The starting design is an antibody Fv modelled against a helix-turn-helix protein from Phyllobacteriaceae. VH lies across a target helix and the loop that follows it, while VL meets a neighbouring helix end and turn.

Target sequence: MGEIIEAITAALNSGANVITALRDAYGYSIEDLSTTSGLAVSEVEDLEAGNIDPAKLARLTASLGLPEGLGQPEETGMPARLAS

Starting design: VH: EVKLHQSGAELVNPGASVKISCKAPGYSITYSLIEWVKQRPGHGLEWIGEILPGYGTTNYNEKFKDKATFTADTSSNTAYMQLSSLTSDDSAVYYCAKFPFYYWGQGTTVTVSS VL: DIELTQSPSSMYASLGERVTITCKASQDVRILLNWFQQKPGKSPKTLIYHASKLHDGVPSRFSGSGSGQDYSLIISSLEFEDMGIYYCLQIYSDISTFGGGTKLELK

All structures and outcomes here are computed, with binding judged from a predicted interface score and never measured. Numbering runs sequentially along each chain. Binder residues are labelled VH or VL, and unlabelled residues belong to the target.

Two charged target residues organize the starting interface. Arg59 forms a salt bridge with VH Glu50, hydrogen-bonds to the backbone of VL Ile91, and is flanked by VH Leu33 and VH Phe99. Glu68 pairs with VH Lys98 and accepts hydrogen bonds from VH Tyr27 and VH Ser32. VH Leu52 covers Pro54, Ala55 and Ala58, while VL Arg30 reaches Ser34 and Thr35. Each variant is built on the reference, the best design up to that point, and compared with it.

With VH Thr30 to Ala, in CDR-H1, predicted affinity rises. The threonine only grazes Glu75, whereas the alanine rests against Pro79. Nearby, VH Ser28 also meets Pro79, VH Tyr31 hydrogen-bonds to its backbone, and VH Tyr55 reaches Met78. The smaller side chain probably lets this target loop settle closer. The variant becomes the reference.

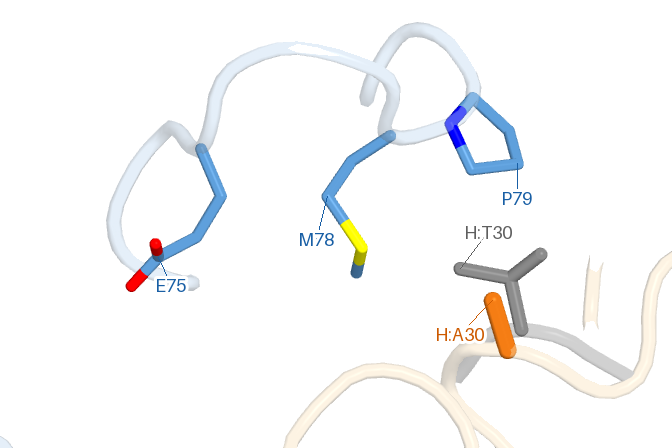
VH Thr30 to Ala beside Glu75, Met78 and Pro79, with the old side chain gray, the new one orange and target residues blue. Dashes in these pictures mark polar contacts in a single prediction; some don't hold up in repeat predictions, and the text doesn't count them.

VL Arg30 to Pro, in CDR-L1, leaves predicted binding about the same. The arginine's hydrogen bond to Ser34 disappears, and proline just brushes Thr35. VH Thr57 gains contact with Ala55 while VH Ser28 loses Pro79. The Ser34 bond seems to contribute little in this setting, and the reference stands.

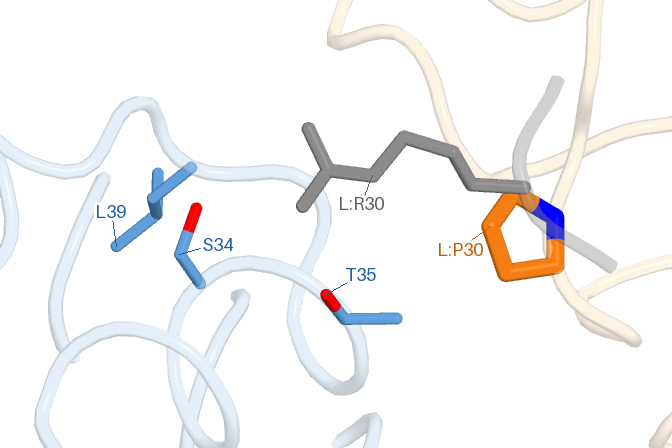
VL Arg30 to Pro, shown with Ser34, Thr35 and Leu39.

VH Gly54 to Pro, in CDR-H2, brings a large predicted loss. The glycine hardly contacts Met78, yet with proline the complex cannot be placed reliably. Glycine permits backbone angles that proline's ring forbids, so the substitution may distort the loop carrying VH Leu52 and VH Tyr55.

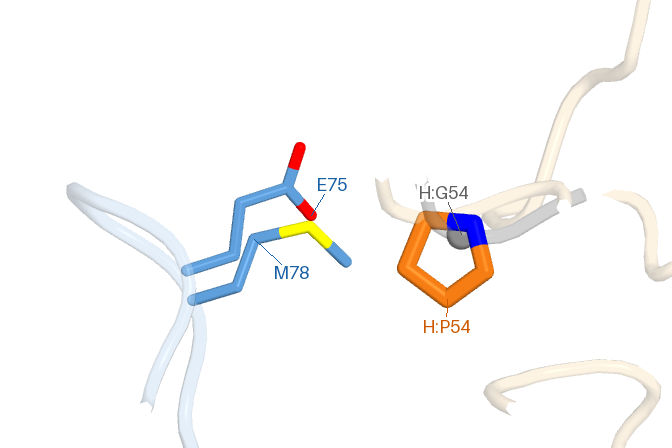
VH Gly54 to Pro, near Glu75 and Met78.

VH Tyr31 to Phe, in CDR-H1, is roughly level by the score. The ring still lies against Glu68, Gly69 and Gln72, but the hydrogen bond to the Pro79 backbone goes, along with contacts to Met78 and Arg81. This suggests that the ring matters more than its hydroxyl. The reference keeps tyrosine.

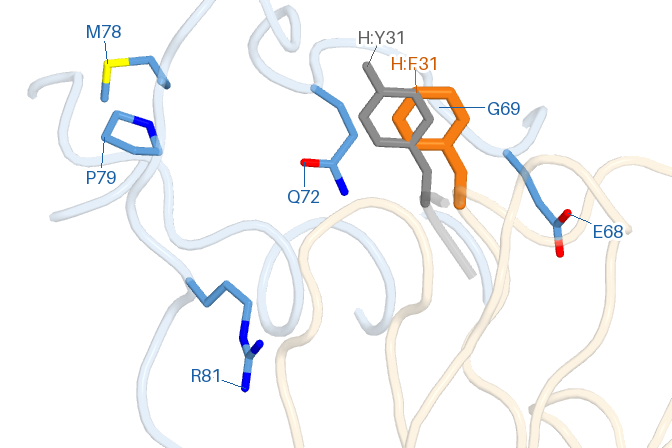
VH Tyr31 to Phe among Glu68, Gly69, Gln72, Met78, Pro79 and Arg81.

VL Tyr92 to Arg, in CDR-L3, is expected to enhance affinity. In the reference, the tyrosine only skims Gly38 and Arg59. Arginine sits against Gly38 and hydrogen-bonds to its backbone. Turns at helix ends often expose carbonyl oxygens, which a long, flexible donor is well suited to reach. This substitution is carried forward.

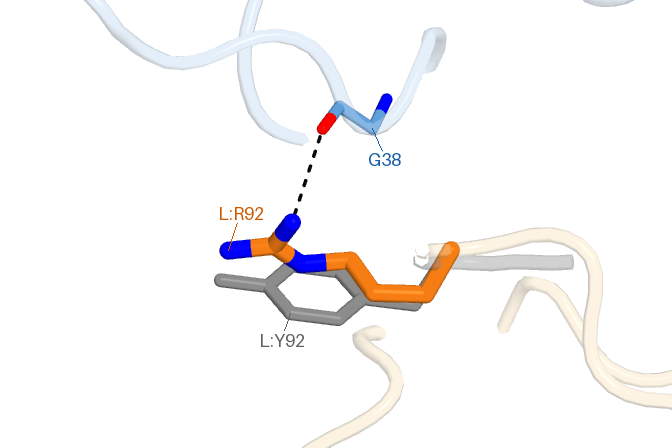
VL Tyr92 to Arg next to Gly38.

VL Leu32 to Phe, in CDR-L1, is inferior by the score. Leucine touches Thr36, and phenylalanine extends that contact to Ser37 and Gly38. The extra coverage does not help, perhaps because a bulky nonpolar ring shields polar groups in the turn without offering them hydrogen bonds.

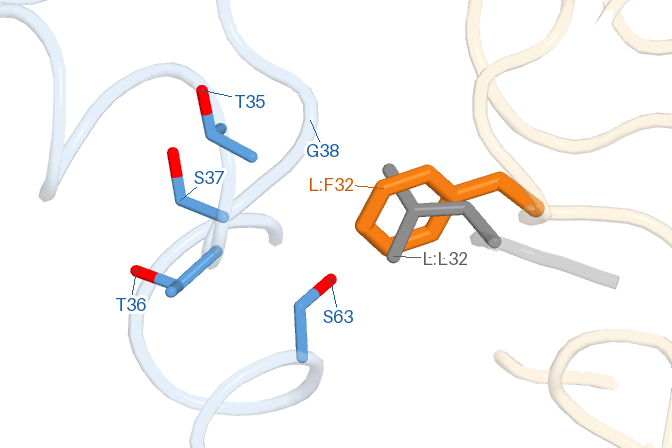
VL Leu32 to Phe with Thr35, Thr36, Ser37, Gly38 and Ser63.

Predicted affinity falls with VH Pro100 to Leu, in CDR-H3. Proline makes only marginal contact with Ala62, while leucine leans on both Ala62 and Ser63. However, VH Phe99 shifts from Arg59 toward Gly65 and Glu68, and VH Leu52 loses Ala55. The proline may serve mainly to hold its aromatic neighbour in position.

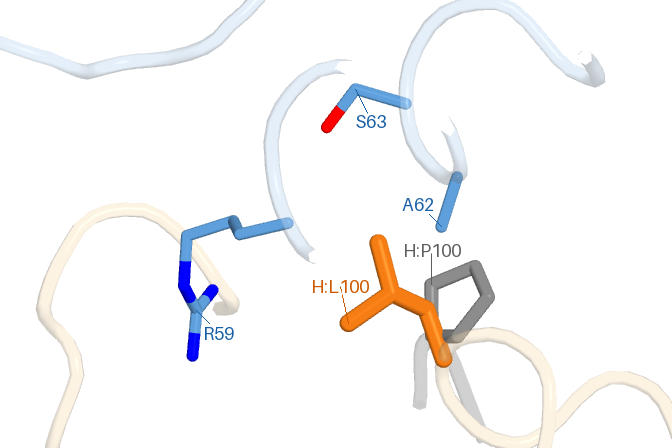
VH Pro100 to Leu alongside Arg59, Ala62 and Ser63.

VL Arg30 to Lys is expected to reduce affinity. In the current reference the arginine lies against Thr35, and lysine does the same with the same charge. The contacts do not explain the difference, but even a conservative exchange evidently needs checking.

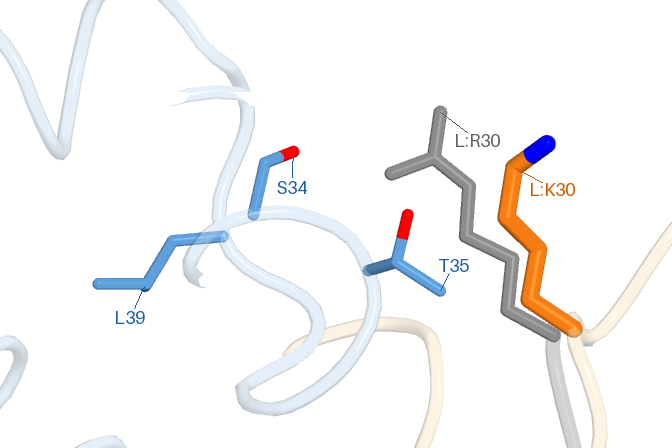
VL Arg30 to Lys, shown with Ser34, Thr35 and Leu39.

For VH Phe99 to Gly, in CDR-H3, predicted binding is far weaker. The phenyl ring covers Arg59 and Ala62, and without it no dependable arrangement of the complex emerges. Glycine both removes a central nonpolar surface and makes the loop more flexible, and either could contribute.

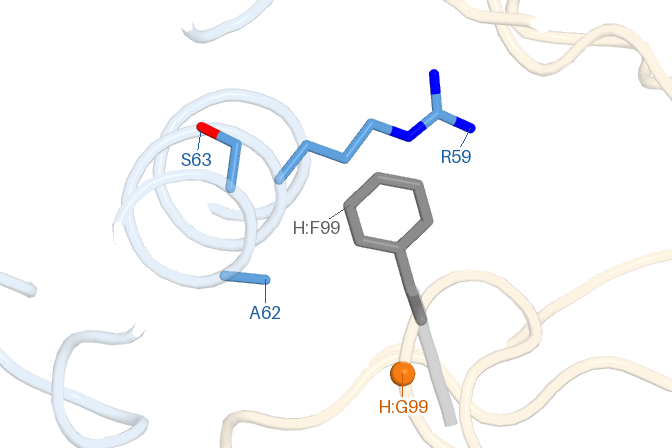
VH Phe99 to Gly opposite Arg59, Ala62 and Ser63.

VL Leu32 to Asn gives a predicted gain. Leucine's contact with Thr36 gives way to a hydrogen bond with the Thr35 backbone. VL Arg30 now bonds to the backbones of Gly38 and Leu39, and the VH Glu50 salt bridge to Arg59, which had lapsed in earlier references, returns. Together with the phenylalanine result, this suggests that the helix end prefers a compact polar partner to greater bulk. The variant is the new reference.

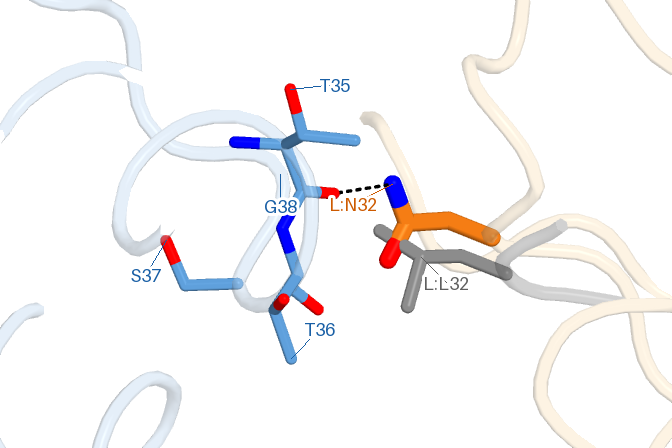
VL Leu32 to Asn beside Thr35, Thr36, Ser37 and Gly38.

VH Phe99 to Tyr gives a predicted loss. The ring retains Arg59 and Ala62, and its hydroxyl adds a hydrogen bond to Ser63, but the VH Glu50 salt bridge to Arg59 is lost. Accommodating the hydroxyl may disturb the arrangement around Arg59 by more than the new bond repays.

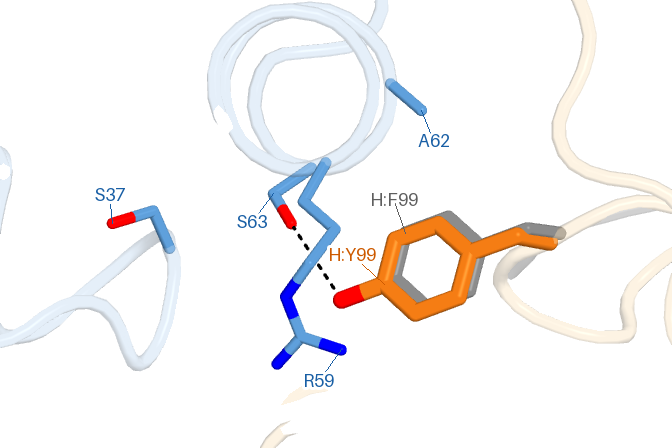
VH Phe99 to Tyr with Ser37, Arg59, Ala62 and Ser63.

With VH Tyr27 to Glu, in CDR-H1, predicted affinity falls sharply. By this stage the tyrosine has no persistent contact with the target, and glutamate makes none either. Across the interface, VL Arg30 loses its bond to the Leu39 backbone. The contacts hardly account for so large an effect. Possibly the ring supports the CDR-H1 fold, or a negative charge is unwelcome in the vicinity of Glu68.

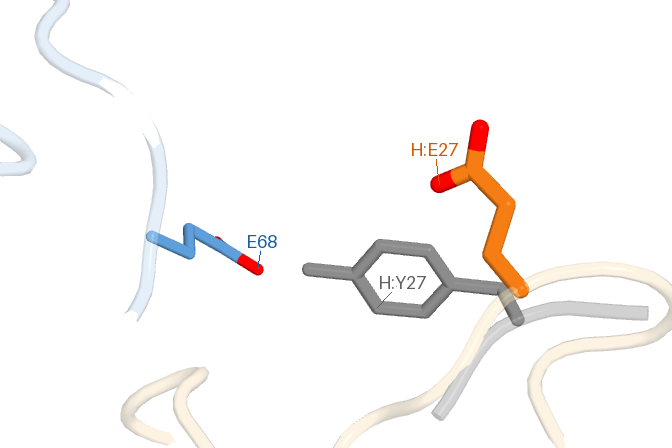
VH Tyr27 to Glu, shown with Glu68.

VH Phe99 to Asp is far inferior by the score. Ring contacts with Arg59 and Ala62 are replaced by a carboxylate close to the like-charged Glu68. VL His50 gains contact with Ser63 and VL Ser96 bonds to Arg59, but VH Leu52, VL Arg30 and VL Ile31 each lose a contact. Charge repulsion probably compounds the loss of the ring.

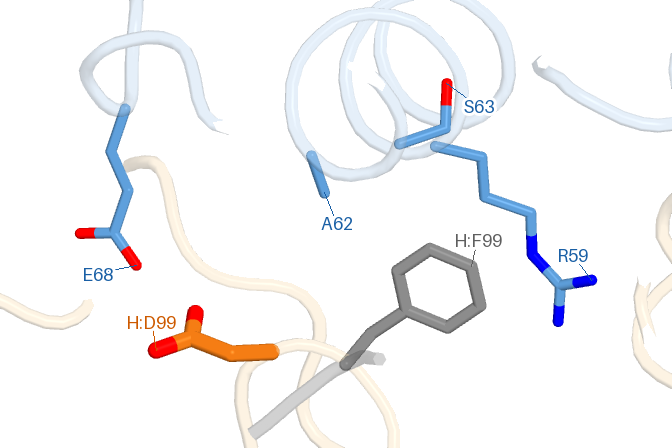
VH Phe99 to Asp among Arg59, Ala62, Ser63 and Glu68.

Predicted binding is weaker for VH Leu33 to Trp, in CDR-H1. Leucine fits against Ala58 and Arg59. Tryptophan keeps Ala58 and adds both contact with Ala55 and a hydrogen bond to its backbone, but leaves Arg59. The VH Glu50 salt bridge breaks, VH Leu52 loses Pro54, and VH Tyr55 loses Gln72. The indole appears too large to fit without displacing its neighbours.

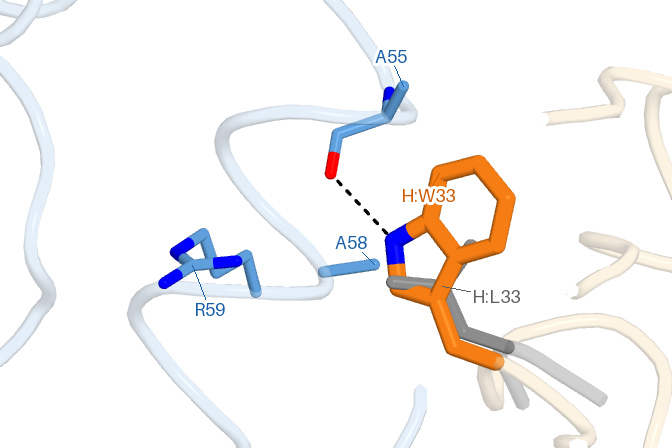
VH Leu33 to Trp against Ala55, Ala58 and Arg59.

VL Arg30 to Pro, now made on the reference containing VL Arg92 and VL Asn32, is expected to reduce affinity. Here the arginine touches Thr35 and hydrogen-bonds to Ser34 and to the backbones of Gly38 and Leu39. Proline makes no lasting contact, although VL Asn32 gains a bond to the Thr36 backbone. The same substitution was neutral earlier, probably because the arginine then had less to lose.

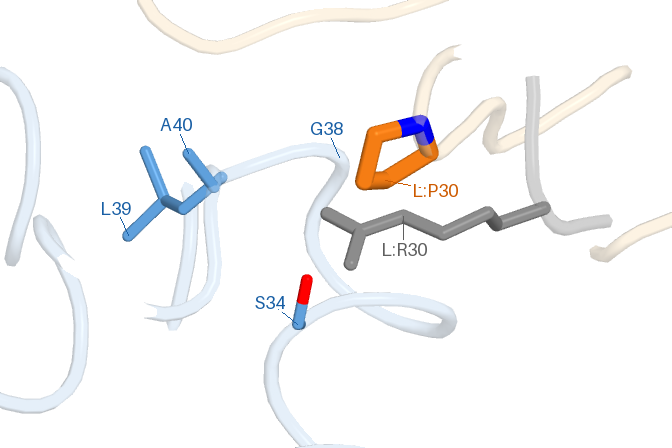
VL Arg30 to Pro near Ser34, Gly38, Leu39 and Ala40, with the old binder superimposed on the new pose.

VL Ile91 to Asp, in CDR-L3, produces a large predicted loss. The isoleucine's backbone hydrogen bond to Arg59 vanishes, and aspartate only grazes Ser37, Gly38 and Arg59, forming no salt bridge. VH Leu52 also cedes Ala55 to VH Leu33 and VH Thr57. The nonpolar side chain may be needed to position the backbone, and an opposite charge nearby does not guarantee a pairing.

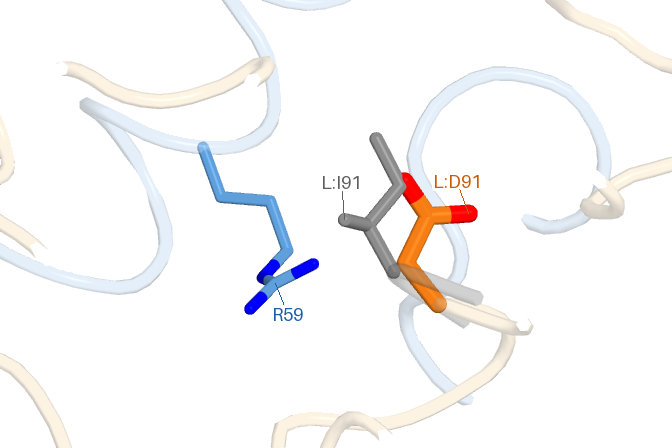
VL Ile91 to Asp next to Arg59.

The best design overall combines VH Thr30 to Ala, VL Tyr92 to Arg and VL Leu32 to Asn. It is far superior to the starting design by the score, and its interface is predicted with confidence.

Final design: VH: EVKLHQSGAELVNPGASVKISCKAPGYSIAYSLIEWVKQRPGHGLEWIGEILPGYGTTNYNEKFKDKATFTADTSSNTAYMQLSSLTSDDSAVYYCAKFPFYYWGQGTTVTVSS VL: DIELTQSPSSMYASLGERVTITCKASQDVRINLNWFQQKPGKSPKTLIYHASKLHDGVPSRFSGSGSGQDYSLIISSLEFEDMGIYYCLQIRSDISTFGGGTKLELK

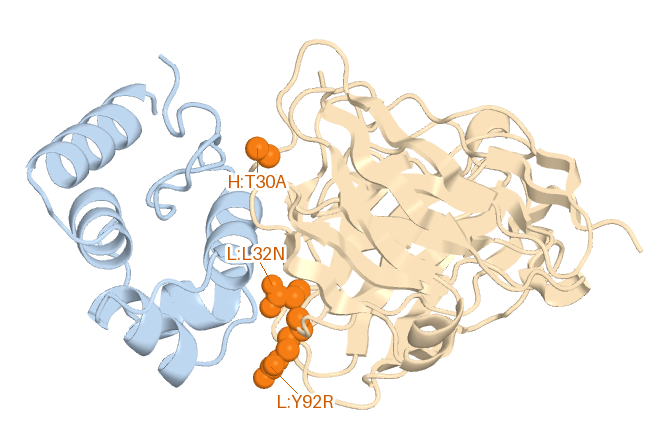
The whole final complex, with the target pale blue, the binder pale orange and side chains that differ from the start as orange spheres.

Against this target, the predictions favor a snug nonpolar fit along the helix from Pro54 to Ala62, supplied by VH Leu33, VH Leu52 and especially VH Phe99, with VH Pro100 retained beside it. Arg59 is held by VH Glu50 and the backbones of VL Ile91 and VL Ser93, while Glu68 pairs with VH Lys98 and VH Ser32. The loop out to Pro79 suits a small residue at VH position 30 and aromatic rings at VH positions 31 and 55. The helix end and turn from Ser34 to Leu39 favor polar side chains that can reach the backbone: arginine at VL positions 30 and 92, and asparagine at VL position 32.

The predictions disfavor extra bulk at VH positions 33, 99 and 100 or VL position 32, even when it adds contacts. They weigh most heavily against removing the VH Phe99 ring, replacing VH Gly54 with proline, and placing acidic residues at VH positions 27 and 99 or VL position 91.